Interviewer: The target is a copper-binding protein from Rheinheimera, with this sequence: MSKTLGLMLLLSCSSANAMPHDAVNHAAHSAVAQTANAAQQKTTELTKATVRKIDLAQGKITLKHEAIKNIGMPPMTMVFKVADPAMLQGIALDDEVLFAAEKQDRKLLITVLEKQQKP

The starting nanobody is: QVQLQESGGGLVQPGGSLRLSCAASGSISRLVLMGWYRQTPGNQRELVATIWSGGGTEYADSLKGRFTISRENAENTVYLQMNSLKPEDTAIYYCKYRLFANPRSVVDYWGQGTQVTVSS

Co-folded model of the target and the binder:
Amino acid sequence: MSKTLGLMLLLSCSSANAMPHDAVNHAAHSAVAQTANAAQQKTTELTKATVRKIDLAQGKITLKHEAIKNIGMPPMTMVFKVADPAMLQGIALDDEVLFAAEKQDRKLLITVLEKQQKP
Amino acid sequence: QVQLQESGGGLVQPGGSLRLSCAASGSISRLVLMGWYRQTPGNQRELVATIWSGGGTEYADSLKGRFTISRENAENTVYLQMNSLKPEDTAIYYCKYRLFANPRSVVDYWGQGTQVTVSS
């Protein structure tokens, strides 16, 4: 359907379907083509942190972290629940880690956690 | 590049079931998670379920017990089994894959969505 509007470039598109004028104008031709063609993608930079505490039983980790850009959180030390307890394997106190966090159902959840590698 | 293809959506009666699938193609390396989100008009996209590469799962609290996320290891495919469907489950359902892009970043890929309509 949206791709059919691209065909209207060739002929009298103005005669099609009596759509609301604002919707037609805001359906700017390039934006419609983009949504039809590809998987959308978004890149997130991981956040640096130092491990302060690990609670394997509850699947929680305390991180002294740098600013978390994707949720607008300033640098601080706080407790996070990890999404997958397997993420805590191989993580130790005072490790430098890279992580991503998201707010889900009013909880802060670590969705990526990886020990930072040194050559 | 990663391309995602959702399938399994459609029209179903209240109380019915649907199984959504999302197959990923392209270069899938260092998978972090796969998941399902949904969106209704005028609202933000909301979490339905996530499964991590280590097997852990997370569900939106309101959907626990009715929806089950699972994966097929060999095919890079994630599934959402939806049971006891209600009209309020009507939405566009999107799959999401997260991969490491490099040691310092992750990339999320989103599908184009599949419509689920629960109506008599």
């Amino acid at each position: 359907m949206s791709k059919t509007l691209g065909l209207m470039l060739l002929l009298s598109c103005s005669s099609a379907n009596a759509m609301p004028h604002d919707a037609v104008n805001h359906a700017a031709h390039s934006a419609v083509a983009q949504t039809a063609n590809a998987a959308q993608q978004k890149t997130t930079e991981l956040t640096k942190a130092t491990v302060r505490k690990i609670d394997l039983a509850q699947g929680k980790i305390t991180l002294k972290h740098e600013a978390i850009k994707n949720i607008g959180m300033p640098p601080m030390t706080m407790v996070f629940k990890v999404a997958d307890p397997a993420m805590l394997q191989g993580i130790a106190l005072d490790d430098e880690v890279l992580f991503a966090a998201e707010k889900q159902d009013r909880k802060l959840l670590i969705t990526v956690l990886e020990k930072q590698q040194k050559p | 590049q990663v391309q995602l293809q959702e399938s399994g959506g459609g029209l179903v009666q209240p109380g019915g079931s649907l199984r959504l699938s999302c197959a990923a193609s392209g270069s899938i390396s260092r998978l972090v998670l796969m998941g399902w989100y949904r969106q209704t008009p005028g609202n933000q996209r909301e979490l339905v379920a996530t499964i991590w590469s280590g097997g852990g799962t997370e569900y939106a609290d309101s959907l626990k017990g009715r929806f089950t996320i699972s994966r097929e290891n060999a095919e890079n495919t994630v599934y959402l089994q939806m049971n006891s469907l209600k009209p309020e489950d009507t939405a566009i359902y999107y799959c999401k894959y997260r991969l490491f892009a490099n040691p310092r970043s992750v990339v999320d890929y989103w599908g184009q969505g599949t419509q689920v309509t629960v109506s008599s």

Designer: All structures and outcomes here are computed, not measured in an experiment.

Interviewer: Numbering each chain sequentially, take binder Arg30 to Asn, Phe100 to His and Pro103 to Thr. Does that variant outperform the start at binding?

Designer: No, it is predicted to underperform, so the start remains the working design. Arg30 in CDR1 originally forms a salt bridge with target Glu114, while Phe100 in CDR3 rests against target Val112 and Glu114. Pro103 makes little contact. The variant cannot be placed reliably, and no single swap can be blamed.

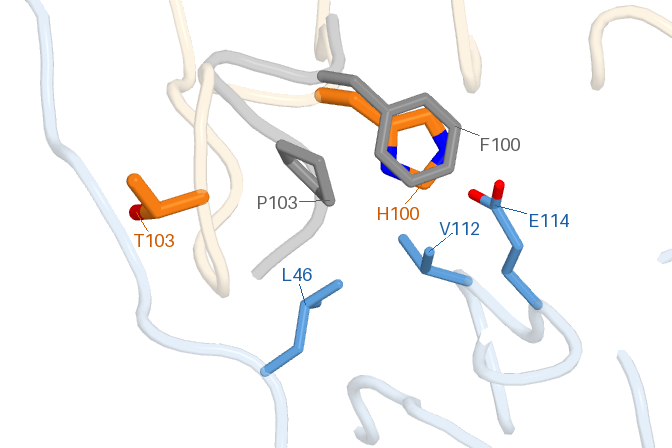
Phe100 to His and Pro103 to Thr, overlaid on the earlier pose, with old side chains gray, new ones orange and target Leu46, Val112 and Glu114 blue. In every panel, a dashed line is a polar contact in that particular model; some don't hold up in repeat predictions, and the text doesn't count them.

Interviewer: How do Arg98 to Lys and Val106 to Asn change affinity?

Designer: They are predicted to lower it sharply, and both are dropped. In the working design's CDR3, Arg98 pairs with target Glu102 and hydrogen-bonds to Thr111, while Val106 nestles against target Leu46 and Val112. Lysine has less reach and asparagine is polar, so either could hurt, but there is no dependable pose to check.

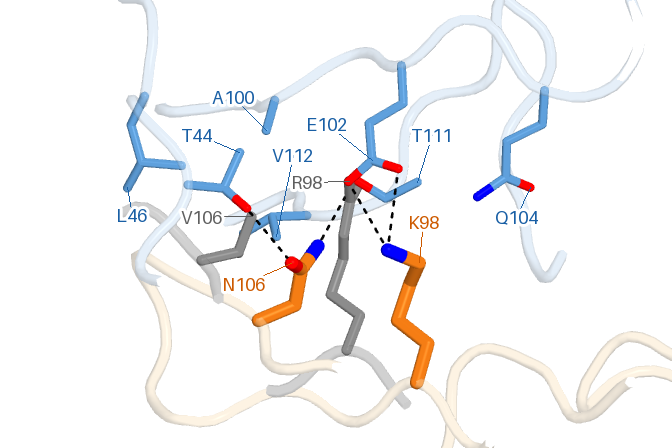
Arg98 to Lys and Val106 to Asn, with target Thr44, Leu46, Glu102, Thr111 and Val112.

Interviewer: Is the interaction likely to be reinforced by Gly56 to Leu, Tyr59 to Asn and Arg98 to Thr?

Designer: No, the prediction is that it is undermined, so none stays. The two CDR2 positions have little or no target contact beforehand. Threonine cannot keep Arg98's salt bridge to target Glu102, a plausible cost, though three swaps and an uncertain pose leave the cause open.

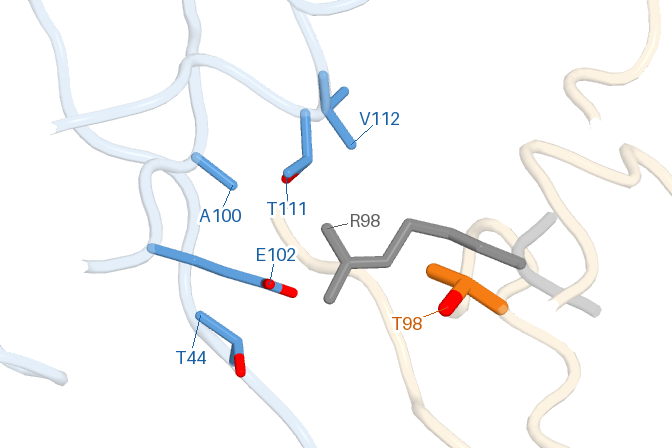
Arg98 to Thr, with target Glu102, Thr111 and Val112.

Interviewer: What is the net effect of Arg30 to Tyr alone?

Designer: A predicted net loss in binding, so arginine stays. The variant's placement is unclear, but neutral tyrosine cannot form the salt bridge to target Glu114, which suggests the charge helps in this design.

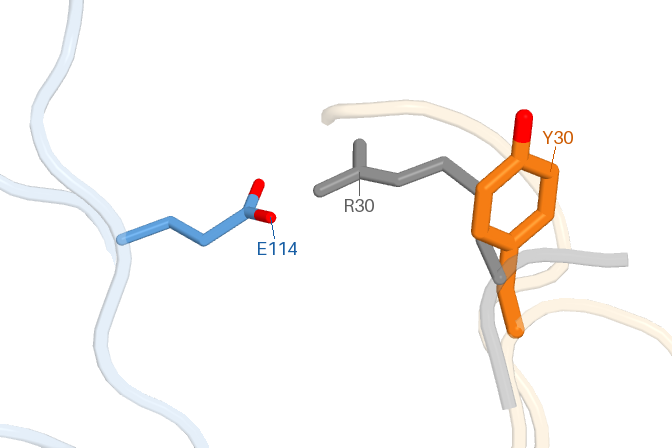
Arg30 to Tyr, with target Glu114.

Interviewer: Does the Gly56 to Ser variant outperform the working design?

Designer: Yes, it is predicted to bind better, and it becomes the working design. Glycine only grazes target Asp84, whereas serine sits against it and forms a hydrogen bond. A small hydroxyl donor probably suits this acidic loop residue. Elsewhere, binder Arg104 gains contact with target Leu98.

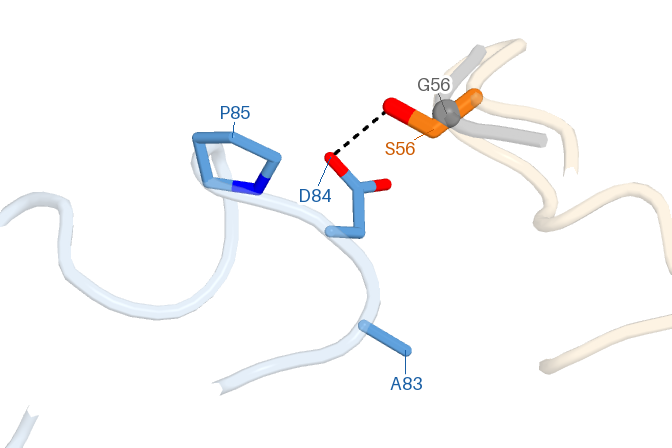
Gly56 to Ser, with target Ala83, Asp84 and Pro85.

Interviewer: How does Ser105 to Pro change affinity?

Designer: Predicted affinity falls steeply, so the swap is discarded. Ser105 lies lightly along target Thr43 to Leu46, between binder residues whose backbones hydrogen-bond to target Leu46 and Thr44. Proline restricts the backbone and may distort that pairing, although no trustworthy pose confirms it.

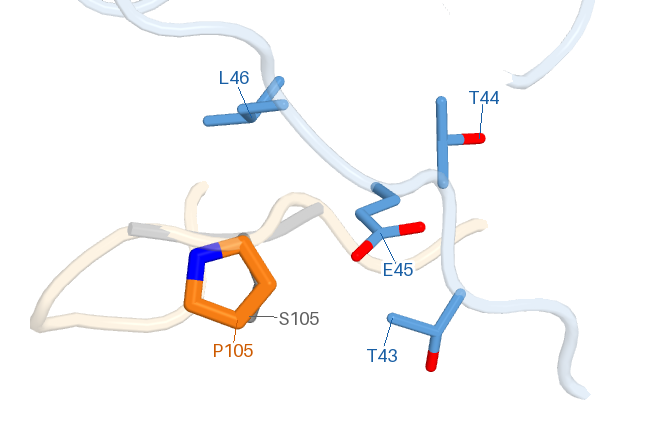
Ser105 to Pro, with target Thr43, Thr44, Glu45 and Leu46.

Interviewer: Are Gly54 to Thr and Val106 to Ala likely to reinforce the interaction?

Designer: No, they are expected to undermine it badly, and neither is kept. Gly54 sits at the edge of target Asp84, where threonine might crowd. Alanine may be too short to replace valine against target Leu46 and Val112. With the pose unresolved and the swaps combined, both explanations are tentative.

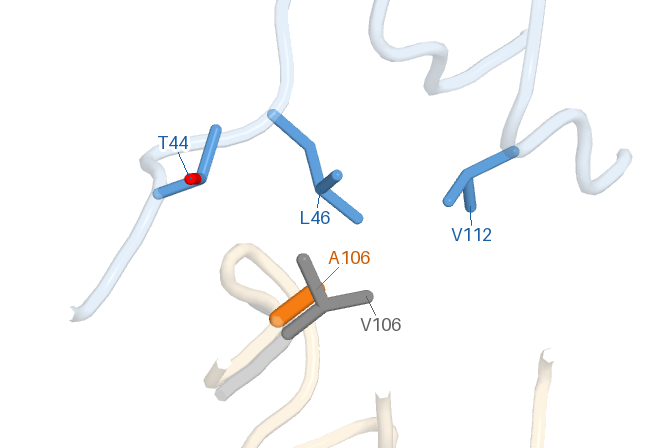
Val106 to Ala, with target Thr44, Leu46 and Val112.

Interviewer: What is the net effect of Glu58 to Trp, Val107 to Phe and Tyr109 to Arg?

Designer: A large loss in predicted binding, leaving the working design unchanged. Beforehand, Tyr109 leans on target Gln41, Val107 skims the same strand, and Glu58 brushes target Gln104 and Leu109. Added bulk or altered charge could interfere, but the variant has no clear placement to tell us.

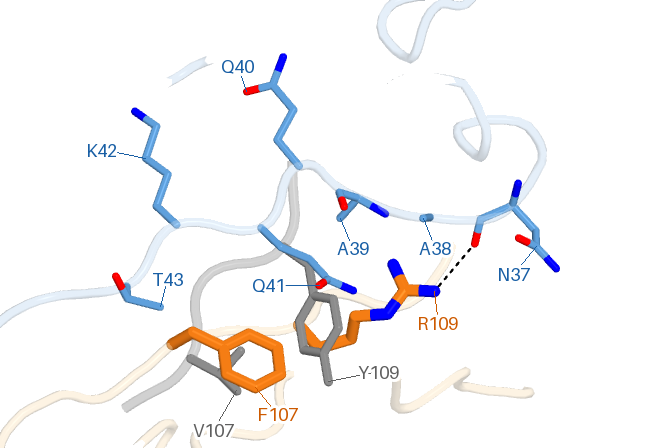
Val107 to Phe and Tyr109 to Arg, with target Asn37 through Thr43.

Interviewer: Does Glu58 to Ile alone outperform the working design?

Designer: Yes, its modelled binding is better, and it is carried forward. Isoleucine keeps only a faint contact with target Leu109, so the contacts don't explain the gain. Removing a charge beside that leucine may help.

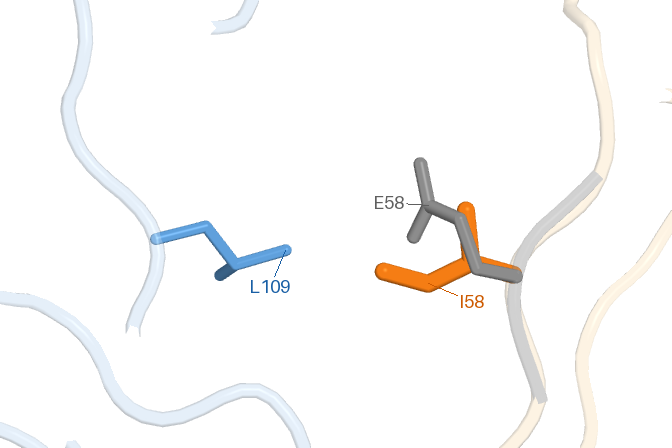
Glu58 to Ile near target Leu109, with the old binder overlaid on the new pose.

Interviewer: How do Trp52 to Tyr and Arg104 to Gly change affinity?

Designer: They are predicted to raise it, and both join the working design. Tyrosine covers the same target patch of Ala83, Asp84, Met87 and Thr111, without tryptophan's hydrogen bond to the Thr111 backbone. Glycine keeps the backbone bond to target Leu46, losing arginine's salt bridge with Glu45 but also its closeness to positive Lys48. The pose moves, and binder Arg98 loses its bond to target Thr111. Relieved repulsion might contribute, but neither swap is isolated.

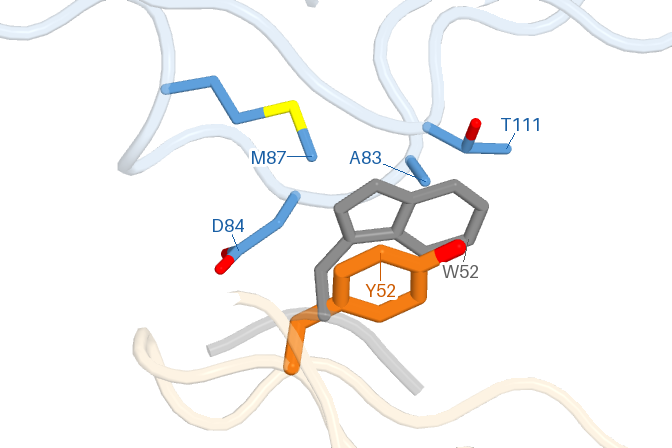
Trp52 to Tyr, with target Ala83, Asp84, Met87 and Thr111.

Interviewer: Is the interaction likely to be reinforced by Leu31 to Ile, Leu33 to Asn and Ser105 to Thr?

Designer: Yes, by prediction it is, and all three are kept. Position 31 still has no consistent contact, and 33 still just reaches target Thr111. Thr105, with its extra methyl and strand-friendly branching, settles against target Thr43 and Glu45. The binder also shifts, bringing its Val32 onto target Val112 and breaking its Arg30 salt bridge to Glu114. The credit belongs to the set.

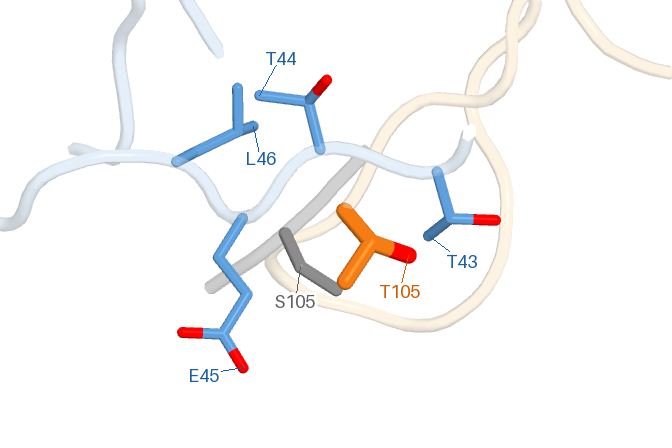
Ser105 to Thr, with target Thr43, Thr44, Glu45 and Leu46.

Interviewer: What is the net effect of Arg98 to Gly and Thr105 to Val?

Designer: A computed loss in binding, so both are dropped. Arg98 by now has only light contacts, including target Glu102 and Thr111, and glycine loses those. Valine lacks threonine's hydroxyl and its close fit to target Thr43 and Glu45. Either loss may outweigh the new bonds to target Glu114 from binder Arg30 and the Gly104 backbone.

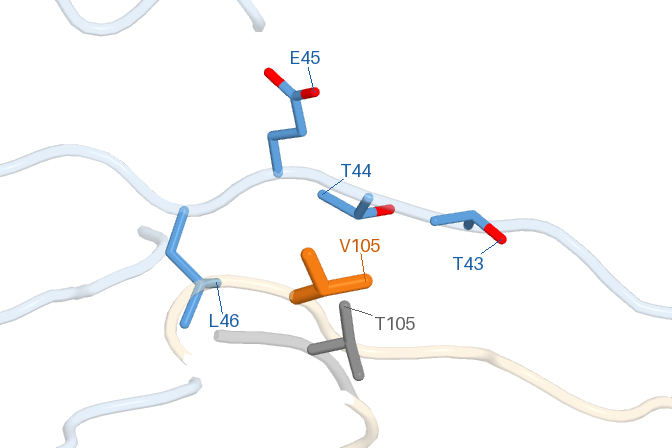
Thr105 to Val, with target Thr43, Thr44, Glu45 and Leu46.

Interviewer: Does the Tyr52 to His variant outperform the working design?

Designer: No, it is expected to underperform, so tyrosine stays. Histidine holds on to target Asp84 and Met87 and hydrogen-bonds to the Thr111 backbone, but loses packing against Ala83 and Thr111. The binder repositions, gaining contacts elsewhere while its Gly54 loses a backbone bond to target Asp84. This patch seems to prefer a larger, less polar ring.

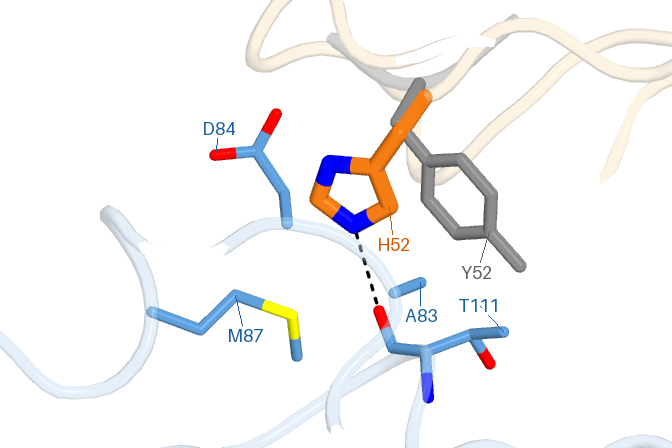
Tyr52 to His near target Ala83, Asp84, Met87 and Thr111, with the old binder overlaid on the new pose.

Interviewer: How do Gly55 to Pro and Phe100 to Gly change affinity?

Designer: They lower the predicted affinity, and neither is adopted. Position 55 loses a faint contact with target Asp84, and position 100 no longer covers target Val112 and Glu114. Binder Arg30, Leu47 and Arg98 regain contacts without rescuing the variant. The missing ring is a plausible cause, but proline could also strain CDR2.

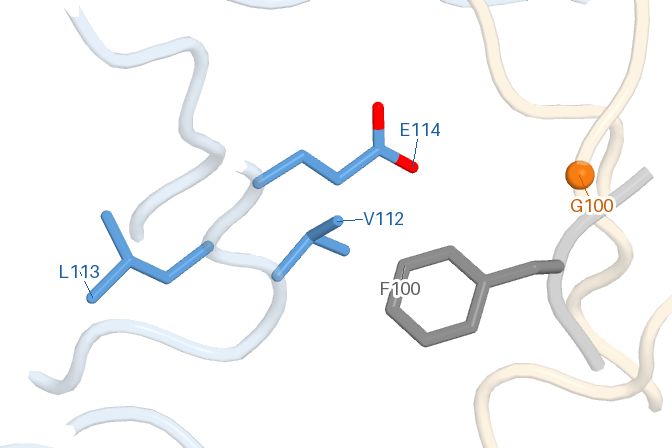
Phe100 to Gly, with target Val112, Leu113 and Glu114.

Interviewer: Is Val106 to Asn, on its own, likely to reinforce the interaction?

Designer: No, it severely undermines the modelled interaction, so valine stays. The backbone hydrogen bond to target Thr44 survives, but the packing against Leu46 and Val112 disappears. That suggests backbone pairing is not enough here, and that these hydrophobic target residues need a nonpolar partner.

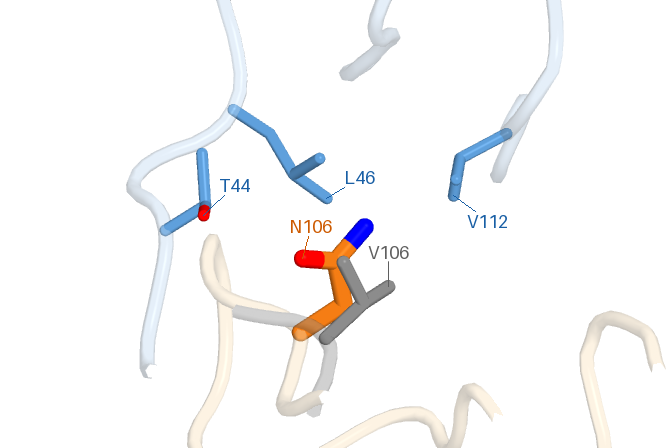
Val106 to Asn, with target Thr44, Leu46 and Val112.

Interviewer: What is the net effect of Val106 to Leu?

Designer: A large predicted loss in binding, and valine stays again. Leucine keeps the bond to target Thr44 and the contacts with Leu46 and Val112, and binder Arg30 even regains its salt bridge, so the contacts don't account for it. I infer that shape matters too: valine is compact and branches next to the backbone, which favors an extended strand.

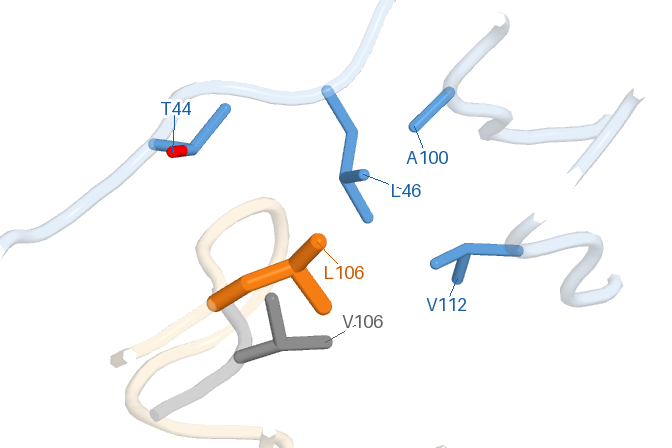
Val106 to Leu, with target Thr44, Leu46, Ala100 and Val112.

Interviewer: Does the Gly54 to Arg variant outperform the working design?

Designer: No, it is predicted to underperform, and glycine remains. Arginine reaches target Ala86, but the backbone hydrogen bond to Asp84 is lost. Binder Ile58 meeting target Ala83 and the return of Arg30's salt bridge don't compensate. Glycine may allow the turn that points the CDR2 backbone at Asp84.

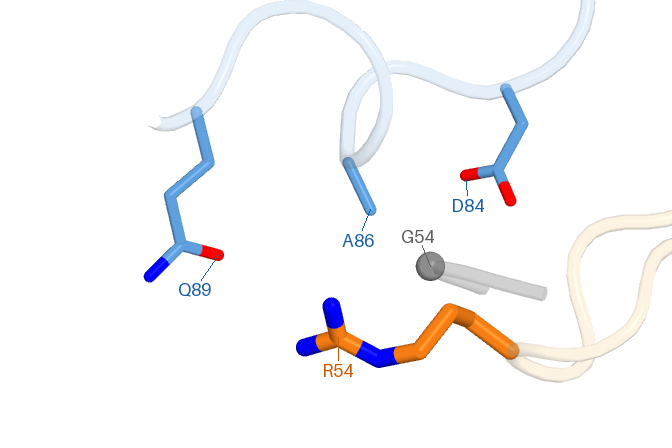
Gly54 to Arg, with target Asp84, Ala86 and Gln89.

Interviewer: Which design is best overall?

Designer: The one carrying Leu31 to Ile, Leu33 to Asn, Trp52 to Tyr, Gly56 to Ser, Glu58 to Ile, Arg104 to Gly and Ser105 to Thr. It is predicted to bind far better than the start, with a confidently modelled interface. Its sequence is: QVQLQESGGGLVQPGGSLRLSCAASGSISRIVNMGWYRQTPGNQRELVATIYSGGSTIYADSLKGRFTISRENAENTVYLQMNSLKPEDTAIYYCKYRLFANPGTVVDYWGQGTQVTVSS

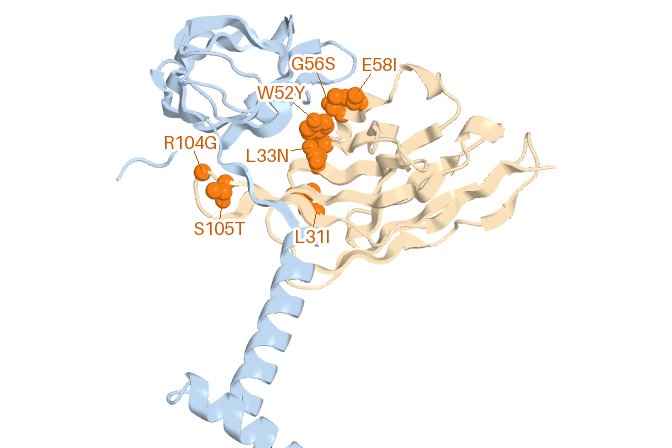
The whole final complex, with the target pale blue, the binder pale orange and side chains that differ from the start as orange spheres.

Interviewer: What does this target want from a binder?

Designer: The predictions favor an extended stretch in which binder Gly104, Val106, Asp108 and Trp110 pair backbone to backbone with target Leu46, Thr44, Lys42 and Gln40. The clearest side-chain preference is compact, nonpolar valine at 106. Threonine at 105, phenylalanine at 100 over target Val112, and tyrosine at 109 against target Gln41 also appear to fit, though that evidence comes from combined swaps.

Around target Asp84, they favor a broad aromatic ring at binder position 52, glycine at 54 and a small hydrogen-bond donor at 56, with isoleucine preferred over glutamate at 58.

They disfavor proline at 105, asparagine or leucine at 106, histidine at 52 and arginine at 54. Every variant replacing Arg98 also fares worse, although none changes it alone. The salt bridge from binder Arg30 to target Glu114 seems useful at first, but the best design lacks it, and the predictions don't favor regaining it at the expense of the fit along the strand or around Asp84.